The target is a cyclic nucleotide-binding domain-containing protein from Paenibacillus.

Target sequence: MPKQRQLIEPSDFERMRVFQQPISIFLQGELIGENVIIQSHDEELVLSTIGEWYVKANCQFLSKR

Starting antibody Fv, numbered sequentially along its heavy (H:) and light (L:) chains: VH: QVQLVQSGAEVKKPGSSVKVSCKASGGSSKYIVISWVRQAPGQGLEWMGWILVSKGWKNYAQKFQGRVIITADESSNTAYMELNSLKSEDTAVYYCAKIKPTASDIYYISSRNPLDIWGQGTMVTVSS VL: DIVLTQTPLSLPVSLGDQASISCRSSQSLVDENGITYLHWYLQKPGQSPKLLIYKVSNRASGVPDRFSGSGSGTDFTLKISRVEAEDLGVYFCSQSLDAASITFGAGTKLELK

Structure prediction before any mutation:
């Protein structure tokens, strides 16, 4: 199965935003967002294209490879 | 408990612009999302757009794209809605309303949540 | 845009009656996690709208238990078990599944016969 990479640095998030690549979002090990596309992000938040805001400090963000 | 207080009624001529303010007070959340909704006399409700006050991130309803400008001032916790090129059909009460936080509002916020707190409304009358 | 159709548009009642209001969506309001984004608002005469029921069946804070919501997919109902004078006004359903295009039903006016 493909190895997922955790998004950590601002450039990780910006790459996924620019290329509109899907990510998975976990809260305390629970999948709370699947196939999420990033619209905006900053130091604190990630905004999805469907209007969900995720607090970076509390969530894990994963991509394919 | 959050309260939304809007600016006062306005009478405008066709072709002009109006800017309505909405001040949020009484809460401690830094992730306040304000929607703007209008209601023409005797008519239903029409969503115009939303803004995340702390970041200025926003979306507009397609109908108002190009005519509406929604902004915010984080320092005063105030959102603004400006509608340009006014016509008589823009005569309406303009409401601001806050998106209800999720049960886990310290973890994430959803703009798919309903509008739980509404301002008192601002009547805008467009007439010659 | 997702169209919401409310019936009836006017609902005359006597105090103490049961009332039932329908809202039908042009498409499913269920997201990928099984959550349904259909809400009900009440606008009393001369007042701002107030959240009544959210996500089909959850009562907002301070809403009496005589109000109940039900439905699934595209068909939704708001019921009032015993209408009181304070319940009179216009009821709107709303969907927020598409947060970039939130829409409302045309409203149902609950009024005395």

All structures and binding outcomes here are computed, and none has been checked by experiment.

The first variant swaps H:Lys55 to His, H:Trp57 to Phe and H:Tyr108 to Arg, and predicted binding improves. The starting antibody cannot be placed reliably on the target, but this one can. In CDR-H2, H:His55 hydrogen-bonds to the target's Asp42 and Glu44, while H:Phe57 lies across its Ser40, His41, Asp42, Leu45, Leu47 and Trp53. In CDR-H3, H:Arg108 hydrogen-bonds to the backbone of target Ile32 and rests against Tyr54. Any of the swaps could be responsible, and together they make the best design so far.

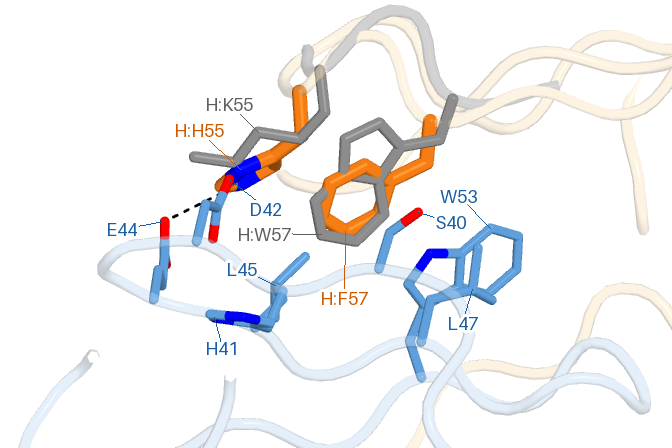
H:Trp57 to Phe and H:Lys55 to His near target Asp42, Glu44, Leu45, Leu47 and Trp53, with old side chains gray, new ones orange and target residues blue. Throughout, dashed lines are the polar contacts of just the one model drawn; the text follows the consensus of the predictions, so the two can differ.

With H:Tyr31 to Val and H:Ile109 to Thr in place, the antibody's hold is expected to loosen. No dependable binding geometry emerges, and the variant is dropped. H:Tyr31 in CDR-H1 had hydrogen-bonded to target Glu44 and touched Leu45, and valine has neither its hydroxyl nor its reach. H:Ile109 had lain against target Trp53, where threonine offers less nonpolar surface.

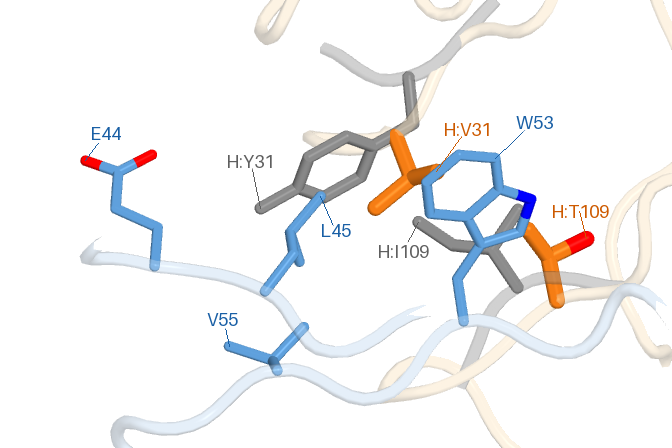
H:Ile109 to Thr and H:Tyr31 to Val, with target Glu44, Leu45, Trp53 and Val55.

Introducing H:Lys30 to Gln and H:Ser111 to Arg lowers predicted affinity. The placement becomes uncertain, so neither swap is kept. Neutral glutamine cannot replace the salt bridge from H:Lys30 to target Glu44. H:Ser111 had been hydrogen-bonded to the backbone of target Gly51 and nestled against Trp53, a spot that may be too tight for arginine.

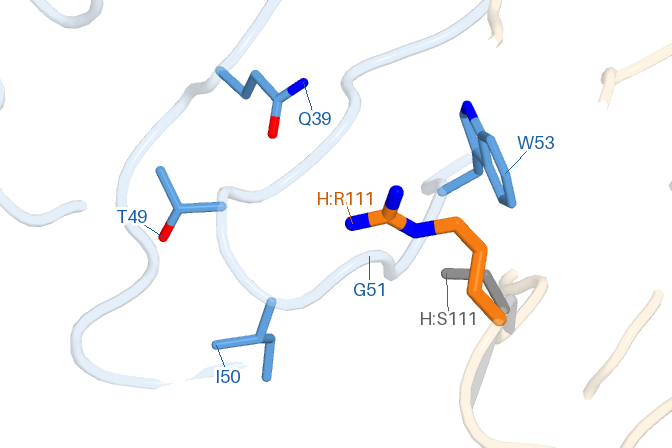
H:Ser111 to Arg, with target Ile50, Gly51 and Trp53.

For H:Tyr31 to Gln with H:Leu52 to Pro, the prediction is that binding worsens. The complex is again poorly defined, and the pair is discarded. Glutamine can hydrogen-bond but has no ring to lay against target Leu45. Proline replaces a leucine that touched target Trp53, and its restricted backbone could also distort CDR-H2.

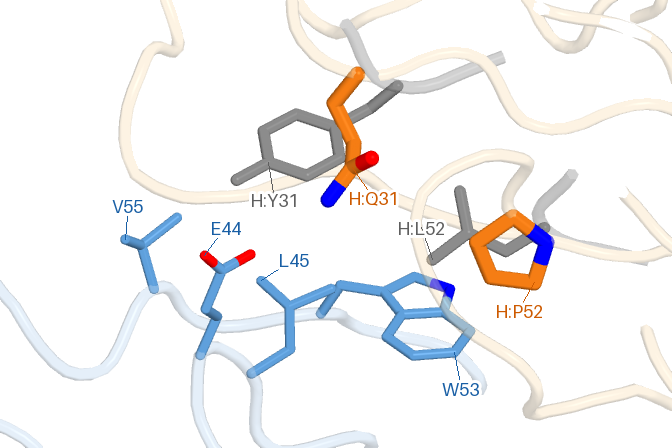
H:Tyr31 to Gln and H:Leu52 to Pro, with target Glu44, Leu45 and Trp53.

If H:Tyr31 to Met and H:Phe57 to Leu are present, the modelled grip weakens. With no trustworthy placement, this variant is set aside too. Both new side chains are hydrophobic, but the hydroxyl that reached target Glu44 is gone, as is the flat ring that covered target Leu45 and Leu47. Shape may matter here as much as hydrophobicity.

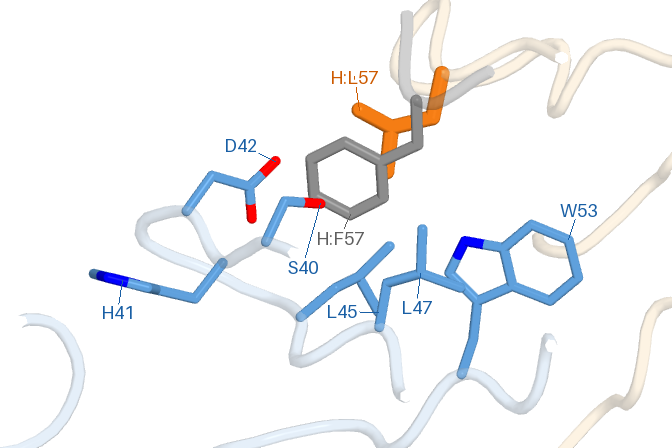
H:Phe57 to Leu, with target His41, Leu45, Leu47 and Trp53.

Making the swaps H:His55 to Asp, H:Arg112 to Ala and L:Tyr37 to Phe decreases computed affinity. The antibody finds no settled position, and none is retained. Charge is a plausible cause: aspartate would face the target's acidic Asp42 and Glu44, and alanine removes the salt bridge from H:Arg112 to target Glu52. L:Tyr37 had only grazed Glu52.

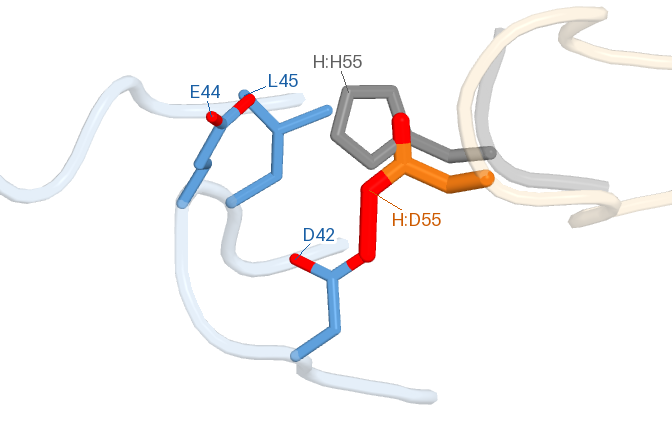
H:His55 to Asp, with target Asp42, Glu44 and Leu45.

The swaps here are H:Val53 to Ile and H:Ile109 to Tyr, and predicted binding improves. H:53 stays off the target either way. Like the isoleucine, H:Tyr109 pairs its backbone with that of target Trp53 and leans on that residue, which an aromatic ring may do better. Elsewhere, the backbone of H:Lys58 gains a hydrogen bond to target Gln39, while H:His55 loses its bond to Asp42. The contacts do not single out a cause, and both swaps go forward.

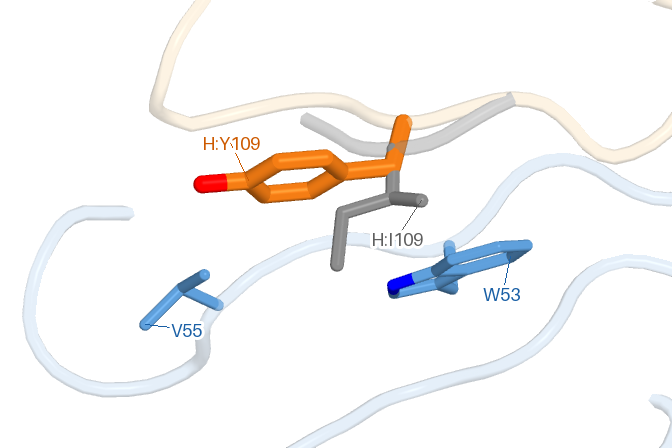
H:Ile109 to Tyr, with target Trp53 and Val55.

Given L:Val30 to Leu, the hold on the target is predicted to tighten. Neither side chain makes lasting contact from this CDR-L1 position, so the effect is probably indirect. L:Ala99 gains a backbone hydrogen bond with target Ile50, and H:Ser111 trades a bond to target Gly51 for one to Trp53. The leucine stays.

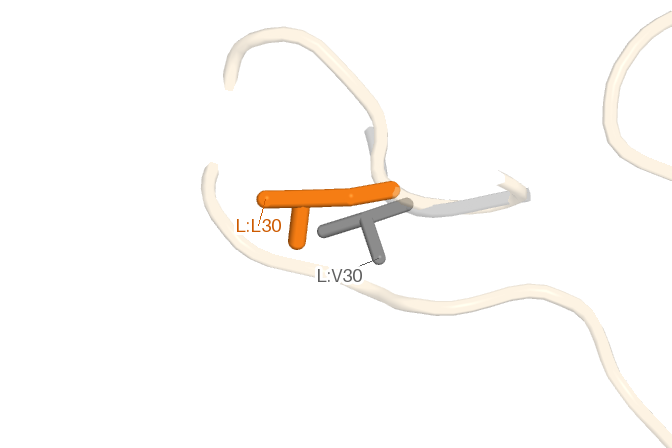
L:Val30 to Leu, with no target residue close enough to draw.

Introducing L:Asp98 to Asn raises predicted affinity. In CDR-L3, the aspartate only brushed target Thr49 and Ile50, whereas the asparagine settles against Ile50. The two are similar in size, so shedding a negative charge beside a hydrophobic residue, on an acidic face of the target, is a likely explanation. This becomes the best design so far.

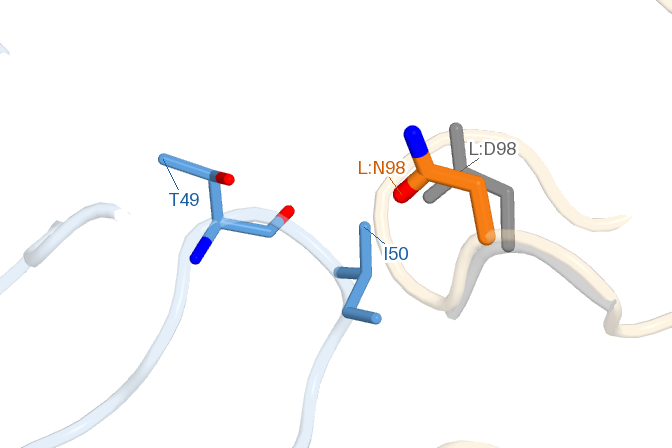
L:Asp98 to Asn, with target Thr49 and Ile50.

For H:Ser28 to Thr, computed binding holds about level. Neither residue engages the target consistently, so the extra methyl group has little to act on. The serine is kept.

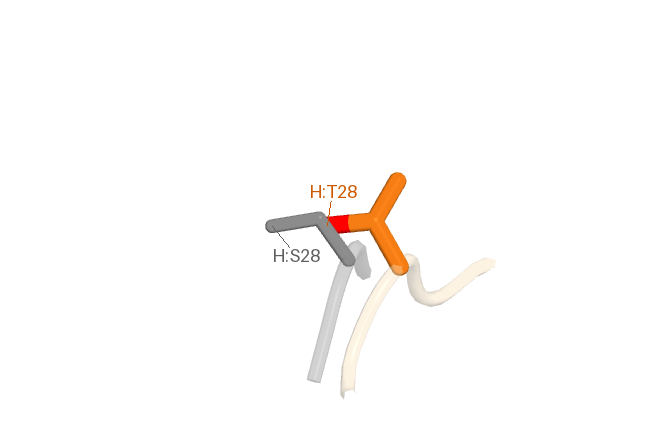
H:Ser28 to Thr, with no target residue near enough to show.

With H:His55 to Leu and H:Ser110 to Tyr present, the hold is expected to loosen sharply. The antibody can no longer be positioned with confidence, and both swaps are dropped. Leucine cannot make the hydrogen bonds that H:His55 offers target Asp42 and Glu44. H:Ser110 had hydrogen-bonded to target Glu52, and a bulky tyrosine may not fit there.

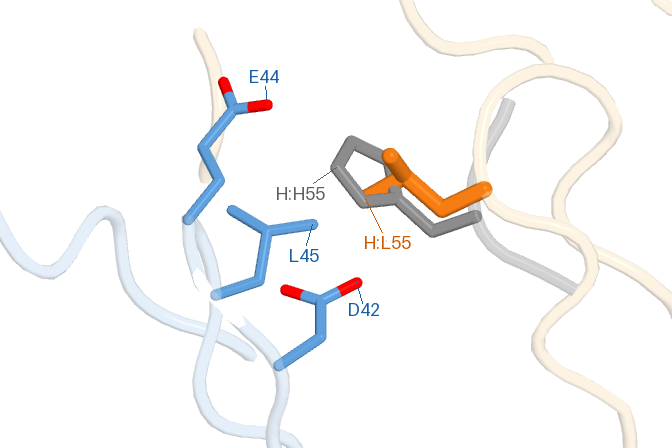
H:His55 to Leu, with the variant overlaid on the earlier design's pose beside target Asp42, Glu44 and Leu45.

Bringing in H:Pro101 to Val and L:Asn33 to Arg increases modelled affinity. Neither old residue had a stable contact. Now H:Val101 touches target Trp53, and L:Arg33 forms a salt bridge with target Glu52. H:Tyr107 also comes to rest against target Val55, although H:Tyr31 loses its hydrogen bond to Glu44. Each swap suits its partner, nonpolar against aromatic and positive against negative, and both are carried forward.

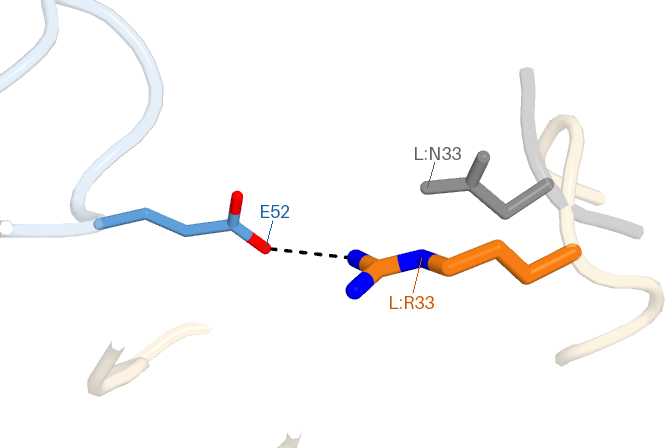
L:Asn33 to Arg, with target Glu52.

This variant swaps H:Lys58 to Met and H:Tyr109 to Met, and predicted binding worsens. The backbone hydrogen bonds to target Gln39 and Trp53 survive, as they need no particular side chain, and H:Met109 still touches Trp53. However, H:Arg108 loses a salt bridge it had been making to target Glu52. That loss, the missing ring or the missing lysine charge could contribute. The best design so far stands.

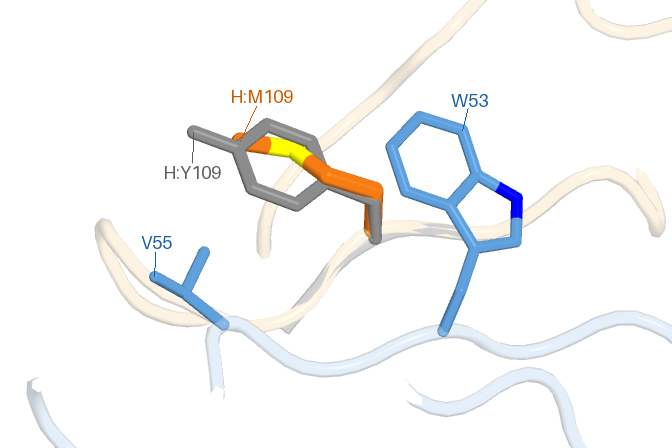
H:Tyr109 to Met, with target Trp53 and Val55.

Once H:Tyr109 to Ile and H:Ser110 to His are in, the predicted grip becomes much weaker. Locally little looks amiss: H:Ile109 keeps its contacts with target Trp53, and H:His110 hydrogen-bonds to Glu52. But H:Val101 leaves target Trp53, H:Tyr107 loses side-chain contact with Val55, and H:Arg108 loses its salt bridge to Glu52. The pair seems to disturb the seating of CDR-H3 as a whole, and is rejected.

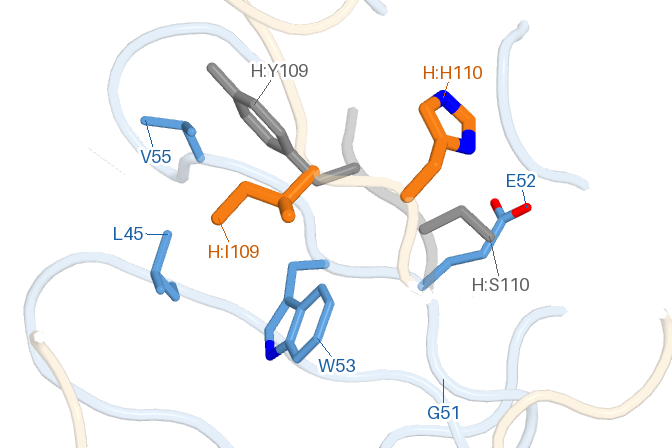
H:Tyr109 to Ile and H:Ser110 to His, with target Gly51, Glu52, Trp53 and Val55.

Introducing H:Asn59 to Asp and H:Tyr107 to Phe leaves computed affinity about the same. H:Phe107 retains the tyrosine's contacts with target Leu27, Val55 and Asn58, including the backbone bond to Val55, so the hydroxyl appears dispensable. H:Asp59 gives up the hydrogen bond to target Gln39 at no evident net cost. Neither swap is adopted.

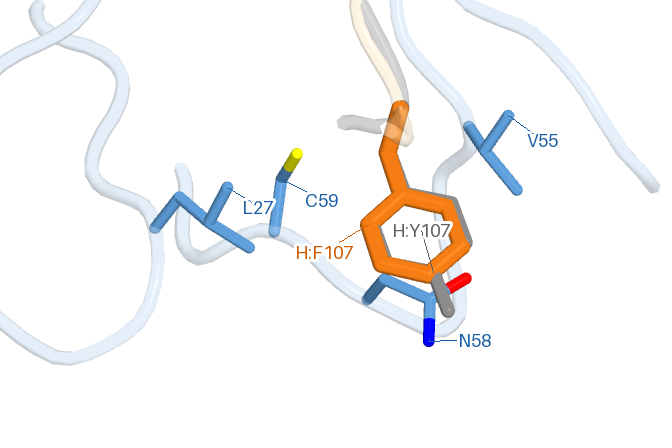
H:Tyr107 to Phe, with target Leu27, Val55 and Asn58.

For H:Tyr31 to Glu with H:Phe57 to Ile, the prediction is far worse binding. H:Tyr31 had lain against target Leu45 and Trp53, but the glutamate makes no lasting contact, perhaps repelled by the nearby acids. H:Ile57 touches only target Trp53, abandoning the phenylalanine's patch of Ser40, His41, Asp42, Leu45 and Leu47. H:Lys58 also loses its backbone bond to target Gln39. Both aromatic residues are retained.

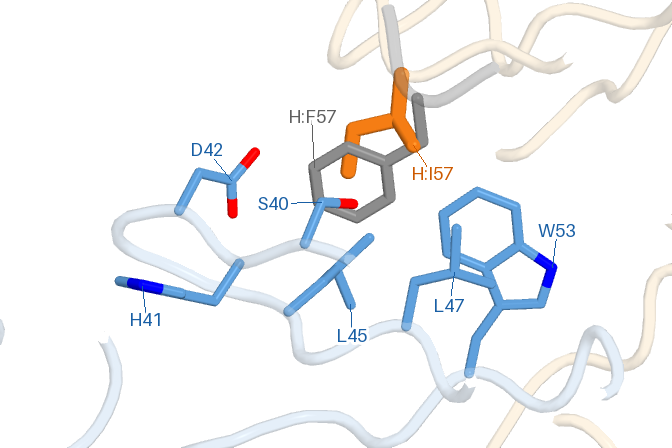
H:Phe57 to Ile, with target Ser40, His41, Asp42, Leu45, Leu47 and Trp53.

Provided H:Ile106 to Gly and H:Ser111 to Ala are present, the hold is expected to tighten. H:Ile106 had only skimmed target Leu27, and glycine makes no regular contact. H:Ala111 lacks the serine's hydroxyl but keeps the backbone pairing with target Gly51 and the contact with Trp53. Meanwhile H:Arg108 loses its salt bridge to target Glu52, and L:Asn98 leaves Ile50. The contacts do not explain the gain, though glycine might relax the loop and alanine might suit a snug, nonpolar spot. Both swaps join the best design so far.

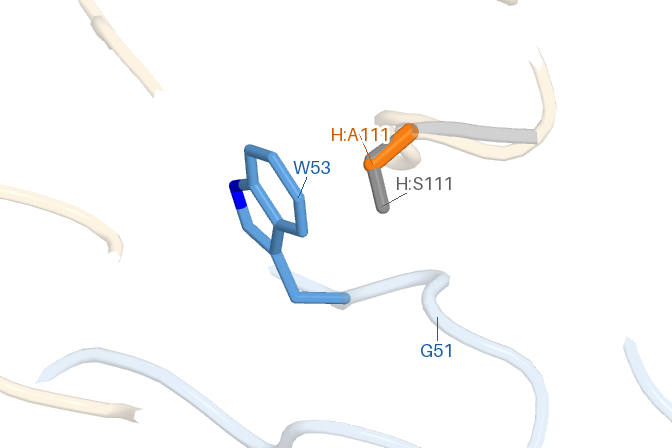
H:Ser111 to Ala, with target Gly51 and Trp53.

Introducing H:Leu52 to Val and H:Tyr109 to Val lowers predicted affinity. Both valines still touch target Trp53, but H:Val109 misses target Val55, which the tyrosine reached, and H:Val33 loses contact with Trp53. The shorter side chains probably enclose the tryptophan less well, and the variant is dropped.

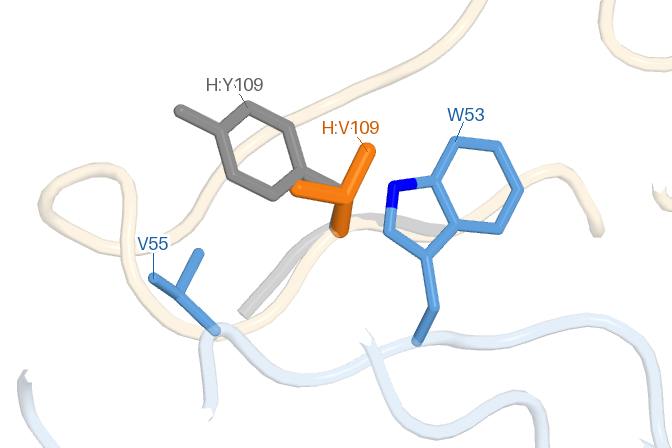
H:Tyr109 to Val, with target Trp53 and Val55.

The best design overall therefore carries H:Ile53, H:His55, H:Phe57, H:Val101, H:Gly106, H:Arg108, H:Tyr109, H:Ala111, L:Leu30, L:Arg33 and L:Asn98. It has a confidently modelled interface and is predicted to bind far better than the starting antibody.

Final sequence: VH: QVQLVQSGAEVKKPGSSVKVSCKASGGSSKYIVISWVRQAPGQGLEWMGWILISHGFKNYAQKFQGRVIITADESSNTAYMELNSLKSEDTAVYYCAKIKVTASDGYRYSARNPLDIWGQGTMVTVSS VL: DIVLTQTPLSLPVSLGDQASISCRSSQSLLDERGITYLHWYLQKPGQSPKLLIYKVSNRASGVPDRFSGSGSGTDFTLKISRVEAEDLGVYFCSQSLNAASITFGAGTKLELK

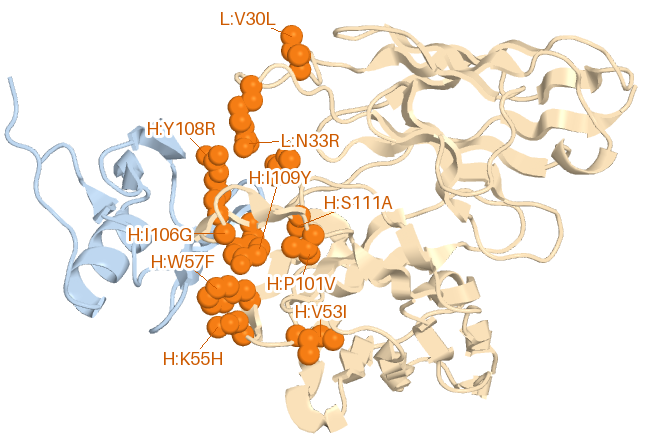
The whole final complex, with the target pale blue, the antibody pale orange and side chains that differ from the start as orange spheres.

The predictions favor a binder that pairs its backbone with the target's strand and surrounds the target's Trp53. H:Tyr107, H:Tyr109 and H:Ala111 make backbone hydrogen bonds to target Val55, Trp53 and Gly51, and L:Ala99 adds one to Ile50. Side chains at H:31, H:33, H:52, H:101, H:109 and H:111 supply nonpolar surface around the tryptophan. Aromatic rings are favored at H:31 and H:57, over target Leu45 and Leu47, and at H:109, while either tyrosine or phenylalanine seems to serve at H:107.

The target's acids are best met with hydrogen-bond donors and positive charge: H:His55 for Asp42 and Glu44, and H:Ser110, H:Arg112 and L:Arg33 for Glu52. H:Arg108 reaches the target's Ile32 and Tyr54, and neutral asparagine is preferred to aspartate at L:98.

The predictions disfavor negative charge at H:31 or H:55, bulky residues at H:110 or H:111, proline or a shorter side chain at H:52, and trading the rings at H:31, H:57 or H:109 for non-aromatic side chains. Only the gains at L:30 and L:98 come from single swaps, so the other preferences are inferences from swaps made together.